Editing a minibinder against Clostridium SecB

The target is the protein-export chaperone SecB from Clostridium: MDKKIDERKYSDFIKNLEIIDIRLNEVNTKCIKYVEEVENPLDVELIYECKDVEVKVINEINMYPKFNVKLKSKDELCLTLNLKFNIKYSVKDLELFSEEYVQKFIDKNVPINIWPYAREIISSITSRMGYPSLIISPYKG

The starting design is a 91-residue minibinder: NDDDDDDEALARAVARFAAFLLDRGVKRVERERLGPVVRLVVVDDDDDDYYYGDAYLIDDALVVDLTNEDNGDPVTYVYVGGIFYRVRLRR

Structure prediction before any mutation:
Amino acid sequence: MDKKIDERKYSDFIKNLEIIDIRLNEVNTKCIKYVEEVENPLDVELIYECKDVEVKVINEINMYPKFNVKLKSKDELCLTLNLKFNIKYSVKDLELFSEEYVQKFIDKNVPINIWPYAREIISSITSRMGYPSLIISPYKG
Amino acid sequence: NDDDDDDEALARAVARFAAFLLDRGVKRVERERLGPVVRLVVVDDDDDDYYYGDAYLIDDALVVDLTNEDNGDPVTYVYVGGIFYRVRLRR
Repeated sequence: MDKKIDERKYSDFIKNLEIIDIRLNEVNTKCIKYVEEVENPLDVELIYECKDVEVKVINEINMYPKFNVKLKSKDELCLTLNLKFNIKYSVKDLELFSEEYVQKFIDKNVPINIWPYAREIISSITSRMGYPSLIISPYKG
Repeated sequence: NDDDDDDEALARAVARFAAFLLDRGVKRVERERLGPVVRLVVVDDDDDDYYYGDAYLIDDALVVDLTNEDNGDPVTYVYVGGIFYRVRLRR
């Protein structure tokens, strides 16, 4: 991945991709401490990963971004939230591109596409559990 | 009227953020107002580490996106409802 991919060819690859669908497959969350029991600051660990890639048919790619969120106060766990998504892309002429183009897309573009969905859900769930809405920053590429 | 109130709200929120950091051992917080954004330089403990970035409002939440100058690591603070969230992204 550190070898420079031709940026013009990568731009062509991006033009051949379109989002078909985004779904939330799984939500696991637990409120461990009430907000009244916590002390400032709350440390938030946000882990993003997208490792699973599945090609179902010629020119269709499924990806499975995951978010893991942990809130801690004084190093004690307060709230956990795990999200698993499915994002499906159509892709034209996939055979013309080596696997490193797909890997770059997973690393650089998929988080941009899924971040707004995770951001909304994290904000909503934290609010419903009695915490002030946690708004994560927009993803920076 | 609303513009003046928004300017004061951002300034007050940034002042609270700066006070929070200073109370926790930060050496100084430098601020520069750039319209709807306050640019920050946060100097931690004797000039060895410092962070830079931008503070802005989203509704009633102050969001502060900082970058560690030495290693490029991001950290985001979100102040809302009396809570300071310190958010670290890992990949």

The binder's sixth strand, from I83 to R90, runs alongside target residues L42 to Y48, pairing backbone to backbone. Neighboring binder strands lie against the target loop around P132 to S137, and the first helix reaches target P41. Every structure and outcome here is a model's prediction of binding, not a measurement. Each mutant is compared with the parent sequence, the best design so far.

Problem: What does R86W do? Binder R86 pairs with the target strand and forms a salt bridge to target D43.

Solution: The modelled interface deteriorates. Tryptophan keeps the backbone pairing but loses the salt bridge, and binder Y85 slips off target P132. The bulky ring may fit poorly here, since it gains no contact in return.

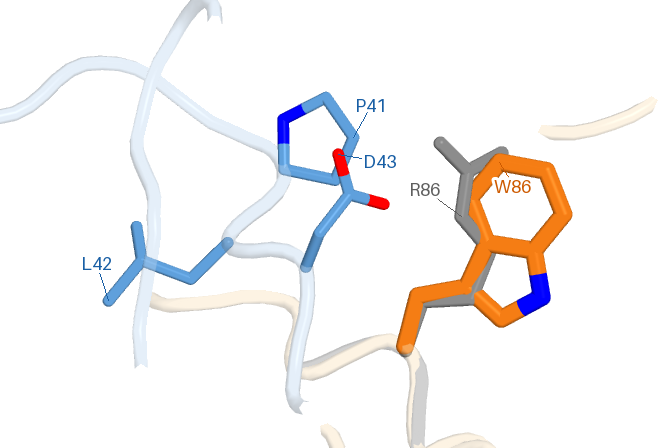
R86W near target P41, L42 and D43, with the old side chain gray, the new one orange and target residues blue. The close-ups each come from a single predicted structure, whose polar contacts are dashed; a bond that most other predictions lack is treated as absent in the text.

Problem: How does Y56W fare? Binder Y56 only grazes target S137 and P138.

Solution: Predicted binding is essentially unchanged. Tryptophan finds no lasting contact, so this position probably contributes little. Elsewhere, binder D65 gains a salt bridge to target K140, which recurs in mutants with very different outcomes.

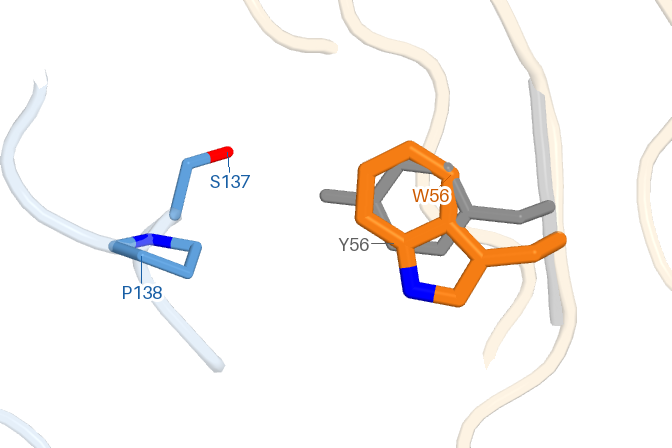
Y56W beside target S137 and P138.

Problem: What about L89M? Binder L89 rests against target L46 and W115.

Solution: The edit is predicted to be tolerated. Methionine reaches the same residues, and one flexible hydrophobic side chain apparently serves as well as another.

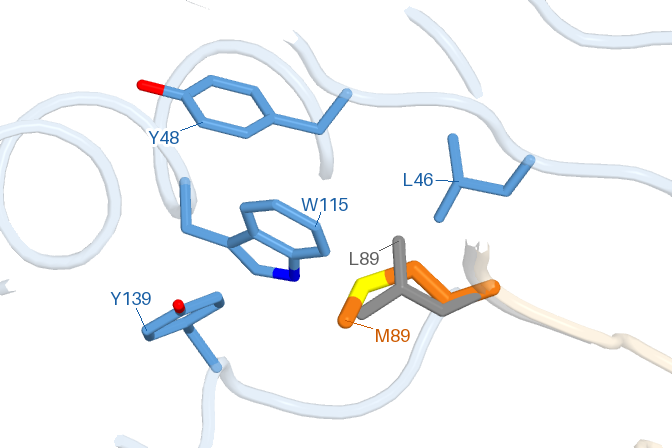
L89M among target L46, Y48, W115 and Y139.

Problem: What happens with Y56M and L89Y together? Binder Y56 skims the target loop, while L89 meets target L46 and W115.

Solution: The modelled interface holds level. M56 makes no stable contact. Y89 keeps leucine's partners, adds target I136 and hydrogen-bonds to the backbone of target S137, but binder I58 leaves target I135. Gains and losses may cancel.

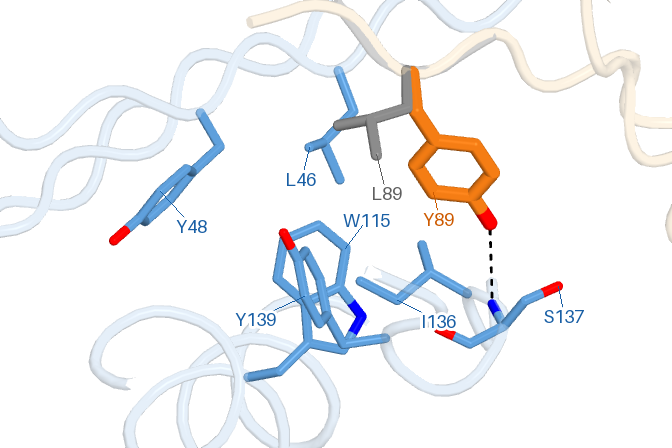
L89Y with target L46, W115, I136 and S137.

Problem: What is the effect of Y85N? Binder Y85 sits among target L42, V44, L71, P132 and L134, and hydrogen-bonds to the P132 backbone.

Solution: Predicted binding is much weaker. Asparagine reaches only target V44 and L134, and binder D65 and T76 lose their hydrogen bonds to target S137. A small polar side chain probably leaves this hydrophobic pocket underfilled.

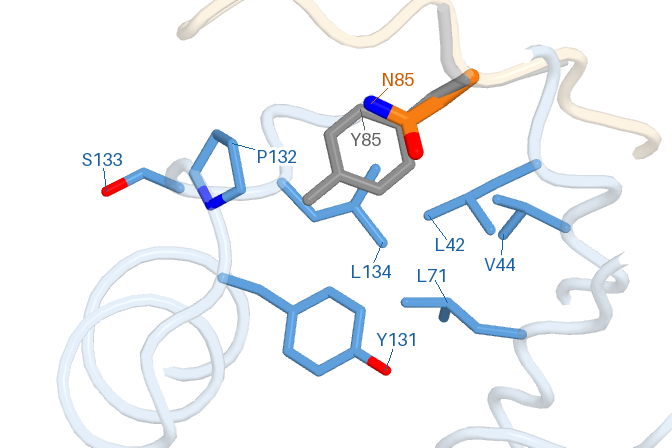
Y85N among target L42, V44, L71, P132 and L134.

Problem: How does R24N compare? Binder R24, on the first helix, touches target P41 and hydrogen-bonds to the backbone of target N40.

Solution: The predicted effect is neutral. The shorter asparagine loses both interactions, which suggests that they are peripheral.

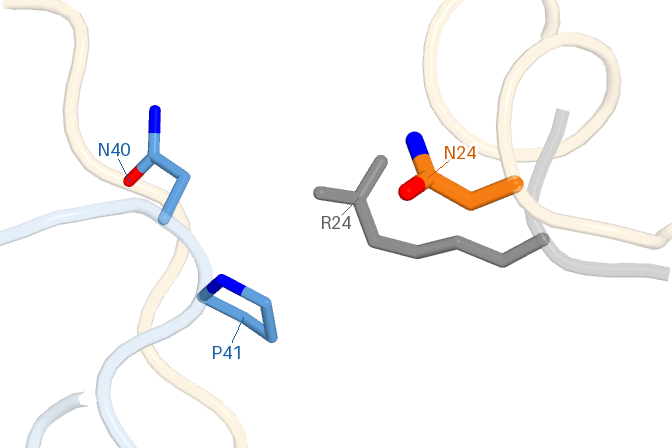
R24N near target N40 and P41.

Problem: What does Y85K do? Binder Y85 occupies the pocket between the target's L42 strand and P132 loop.

Solution: This mutant underperforms badly in silico, and the model cannot place it on the target with confidence. With no reliable contacts to read, a plausible cause is the cost of burying lysine's charge among hydrophobic residues.

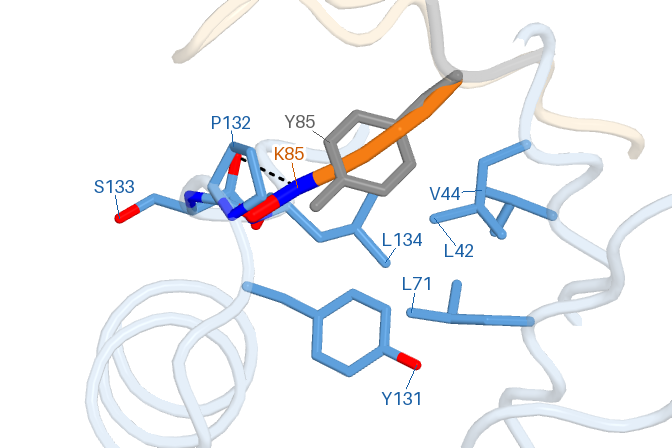
Y85K with target L42, V44, L71, P132 and L134.

Problem: And V80T? Binder V80 leans on target P132.

Solution: Predicted binding stays about the same. Threonine has nearly valine's shape and keeps the proline contact, so a polar group seems acceptable here.

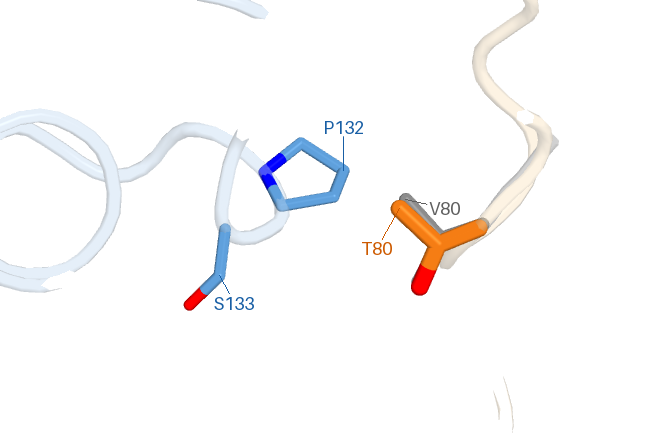
V80T beside target P132 and S133.

Problem: How do G81W and R90W fare together? Binder G81 brushes target P132, and R90 lies against target E45, forming a salt bridge.

Solution: The predicted effect is negative. W81 settles on target P132, while W90 touches target E45 and I47 without the salt bridge. Replacing a loop glycine might strain the turn, but the two edits cannot be separated.

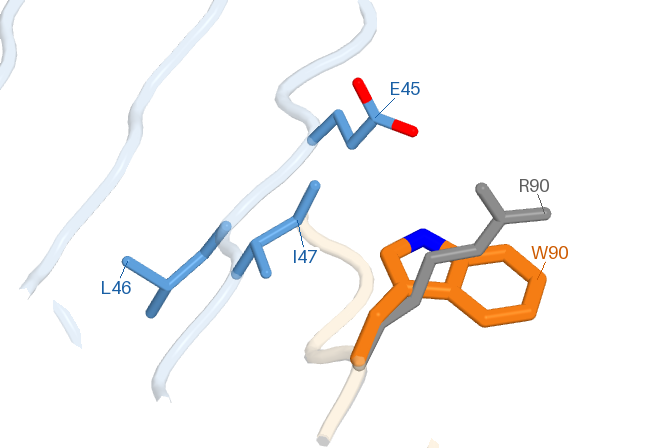
R90W over target E45, L46 and I47.

Problem: What follows from Y85R with R86Q? Binder Y85 fills the pocket by target V44, and R86 pairs its charge with target D43.

Solution: The modelled interface deteriorates sharply, leaving no trustworthy bound arrangement. Given the lysine result, a charge at position 85 is the likelier cause, though R86Q may contribute.

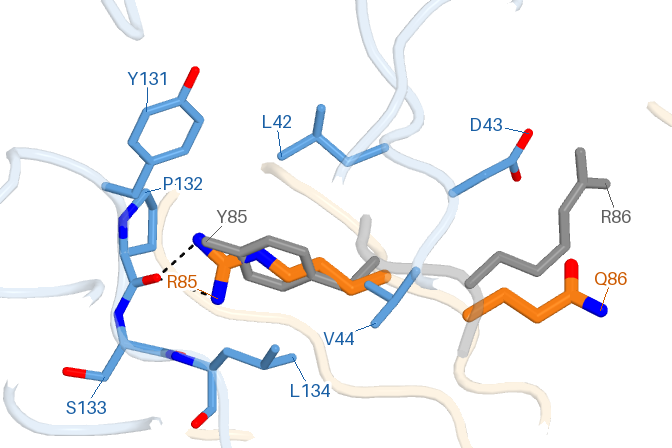
Y85R and R86Q near target L42, D43, V44 and P132.

Problem: What about I83H? Binder I83 nestles among target V35, L42 and P132.

Solution: The edit is predicted to be severely damaging. Histidine keeps target V35 and P132 and hydrogen-bonds to target N40, but loses L42. A flat, polar ring probably suits this greasy patch less well than a branched hydrocarbon.

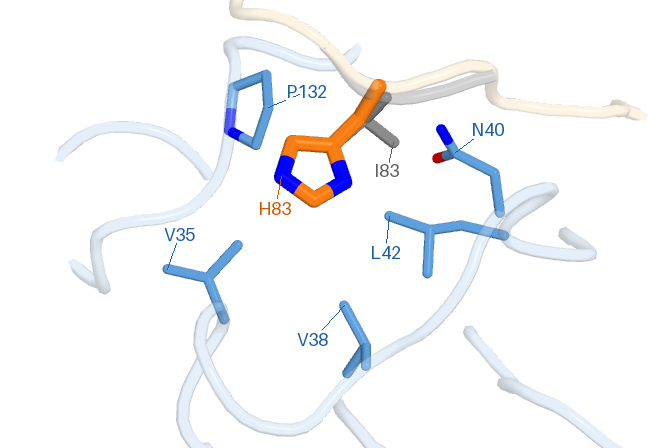
I83H among target V35, N40, L42 and P132.

Problem: What do R86I and R90Y do together? These binder arginines form salt bridges with target D43 and E45, respectively.

Solution: The mutant outperforms in silico and becomes the parent sequence. Both salt bridges go, but the backbone pairing stays, I86 contacts target P41, and Y90 lies across target E45 and I47. Isoleucine and tyrosine both favor strands, and the added nonpolar contact may help, though neither edit alone can be credited. Losing the D43 salt bridge therefore seems insufficient to explain R86W.

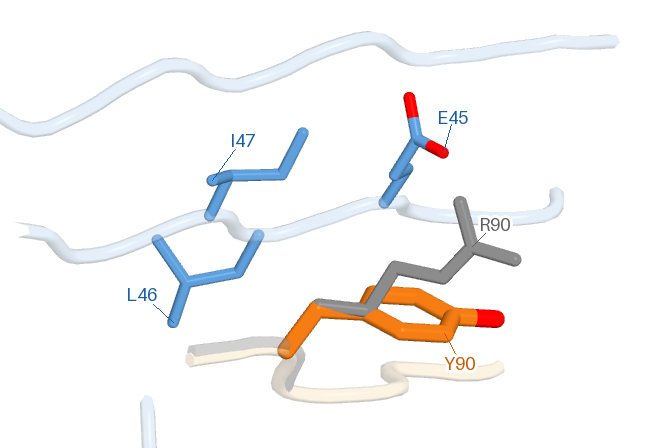
R90Y over target E45, L46 and I47.

Problem: How does the new parent sequence respond to F20Y and V87A? Binder F20 rests on target P41, and V87 on target V44.

Solution: Predicted binding is far weaker. Y20 hardly reaches the proline, while A87 still meets V44 with a smaller side chain. Looser packing at either site could be responsible, as could alanine's weaker preference for strands.

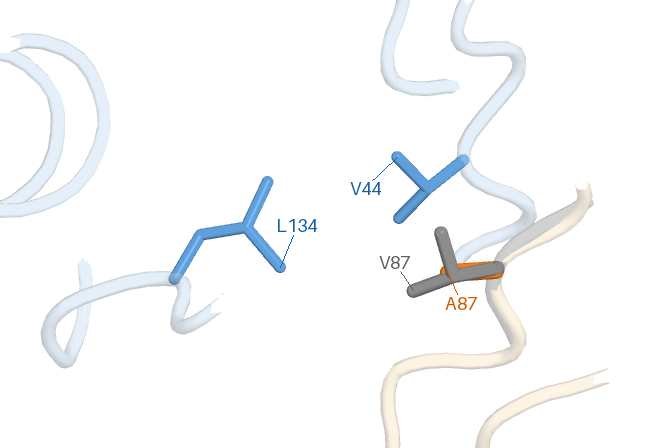
V87A near target V44 and L134.

Problem: What happens with R24I and R91N? Binder R24 now only grazes target P41. R91 lies against target Y48 and Y139, hydrogen-bonding to Y139 and the backbone of target D107.

Solution: The pair is predicted to be damaging. I24 has no persistent partner, and N91 keeps only the hydrogen bond to Y139. Since R24N was tolerated, the loss of arginine's reach at position 91 is the likelier explanation.

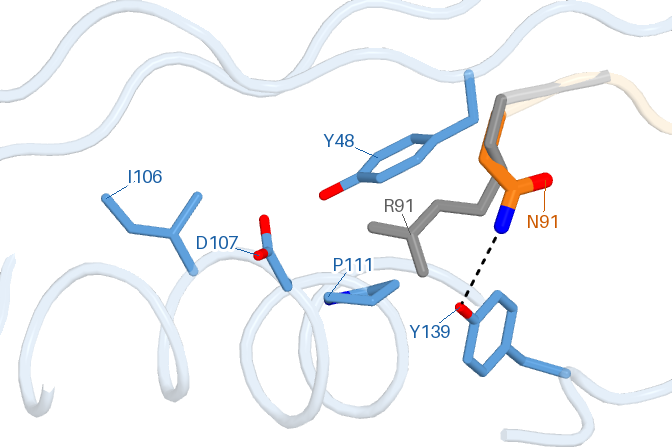
R91N with target Y48, D107 and Y139.

Problem: What is the effect of G82T with Y85W? The backbone of binder G82 hydrogen-bonds to target N40, and Y85 sits in the pocket by target L71.

Solution: The predicted effect is strongly negative, and the model settles on no dependable complex. Tryptophan may be too large for the pocket, or threonine may distort the glycine turn.

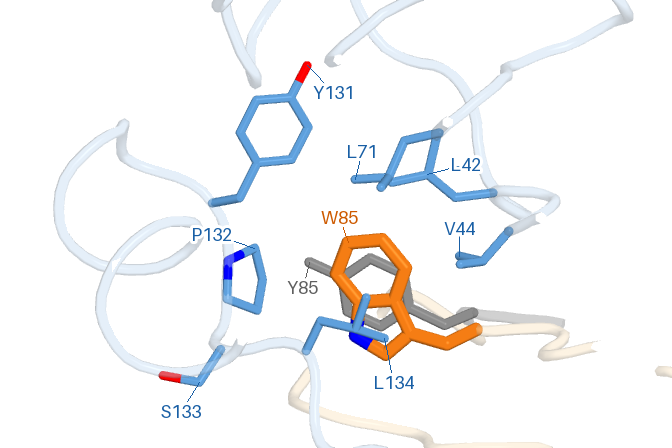
Y85W with target L42, V44, L71, P132 and L134.

Problem: How do V87I and Y90R compare? Binder V87 touches target V44, and Y90 covers target E45 and I47.

Solution: The mutant matches the parent sequence in silico. I87 additionally reaches target L134, and R90 touches target I47 without regaining its salt bridge. Unless the edits offset each other, tyrosine is not essential at position 90.

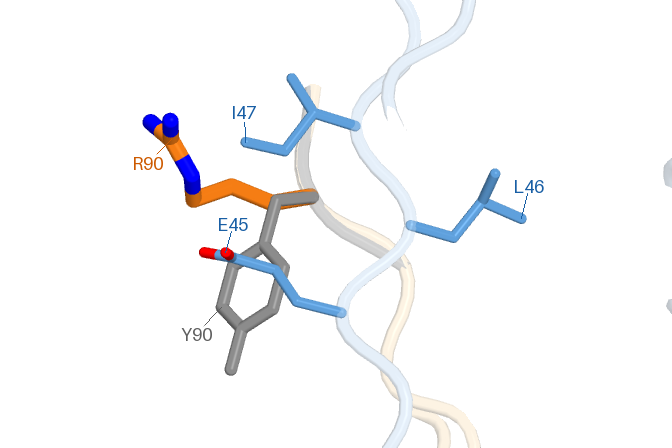
Y90R over target E45, L46 and I47.

Problem: What does Y90E do? Binder Y90 lies over target E45 and I47 while its backbone pairs with target L46 and Y48.

Solution: The edit is predicted to be tolerated, although it puts a negative charge close to target E45. The backbone pairing survives and probably matters more than the side chain. This hints that R86I drove the earlier gain.

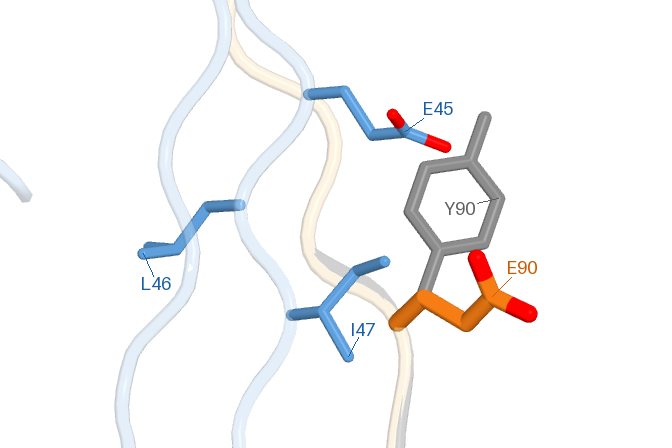
Y90E beside target E45, L46 and I47.

Problem: What about I58L with V87I? Binder I58 contacts target I135, and V87 contacts target V44.

Solution: Predicted binding shows no clear change. L58 keeps I135, and I87 again adds target L134. Both conservative swaps seem to preserve packing that is already adequate.

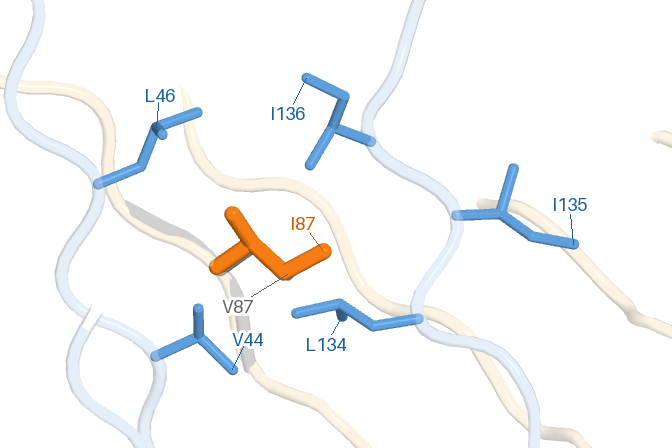
V87I among target V44, L46 and L134.

Problem: How does V80N fare? Binder V80 sits against target P132.

Solution: The modelled interface improves, and the edit is kept. Asparagine holds the proline contact and adds a hydrogen bond to the backbone of target S133, although binder Y85 loses its packing against P132. The amide probably reaches a partner that the shorter threonine could not.

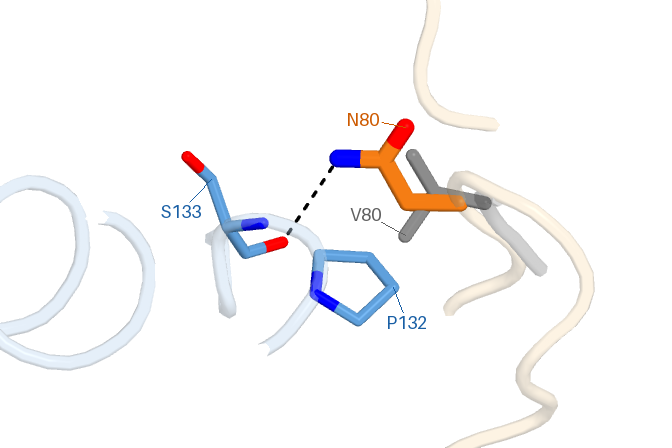
V80N beside target P132 and S133.

The best design overall carries V80N, R86I and R90Y. Its modelled interface is confident, and its predicted binding is much stronger than the starting design's.

Its sequence is: NDDDDDDEALARAVARFAAFLLDRGVKRVERERLGPVVRLVVVDDDDDDYYYGDAYLIDDALVVDLTNEDNGDPVTYVYNGGIFYIVRLYR

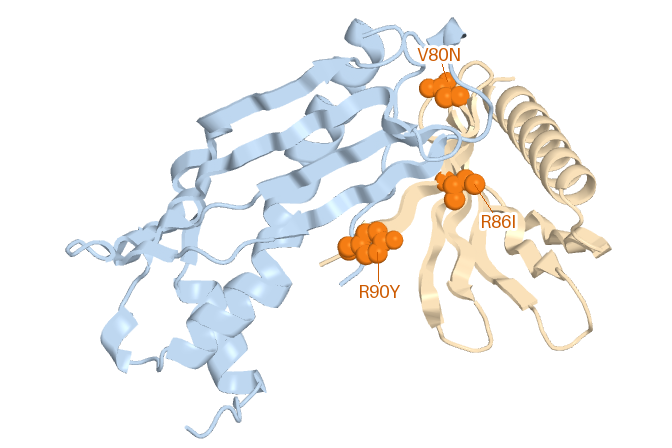
The final complex, with the target pale blue, the binder pale orange and the side chains that differ from the start as orange spheres.

For this target, the predictions favor a binder strand paired with target L42 to Y48 and anchored by hydrophobic side chains. Binder Y85 belongs in the pocket lined by target L42, V44, L71 and L134, and I83 against target V35, L42 and P132. Around that core, they favor isoleucine at binder position 86, asparagine at 80 to reach the target S133 backbone, and probably a long arginine at 91 for target Y48, D107 and Y139.

Binder position 87 accepts valine or isoleucine, and 89 accepts leucine, methionine or tyrosine. Positions 24, 56 and 90 are forgiving, and salt bridges to target D43 and E45 appear dispensable. The predictions argue against small polar or charged residues at 85, histidine at 83 and tryptophan at 86. Binder F20, G81 and G82 are safest left alone, and position 87 no smaller than valine, though that evidence comes only from paired edits.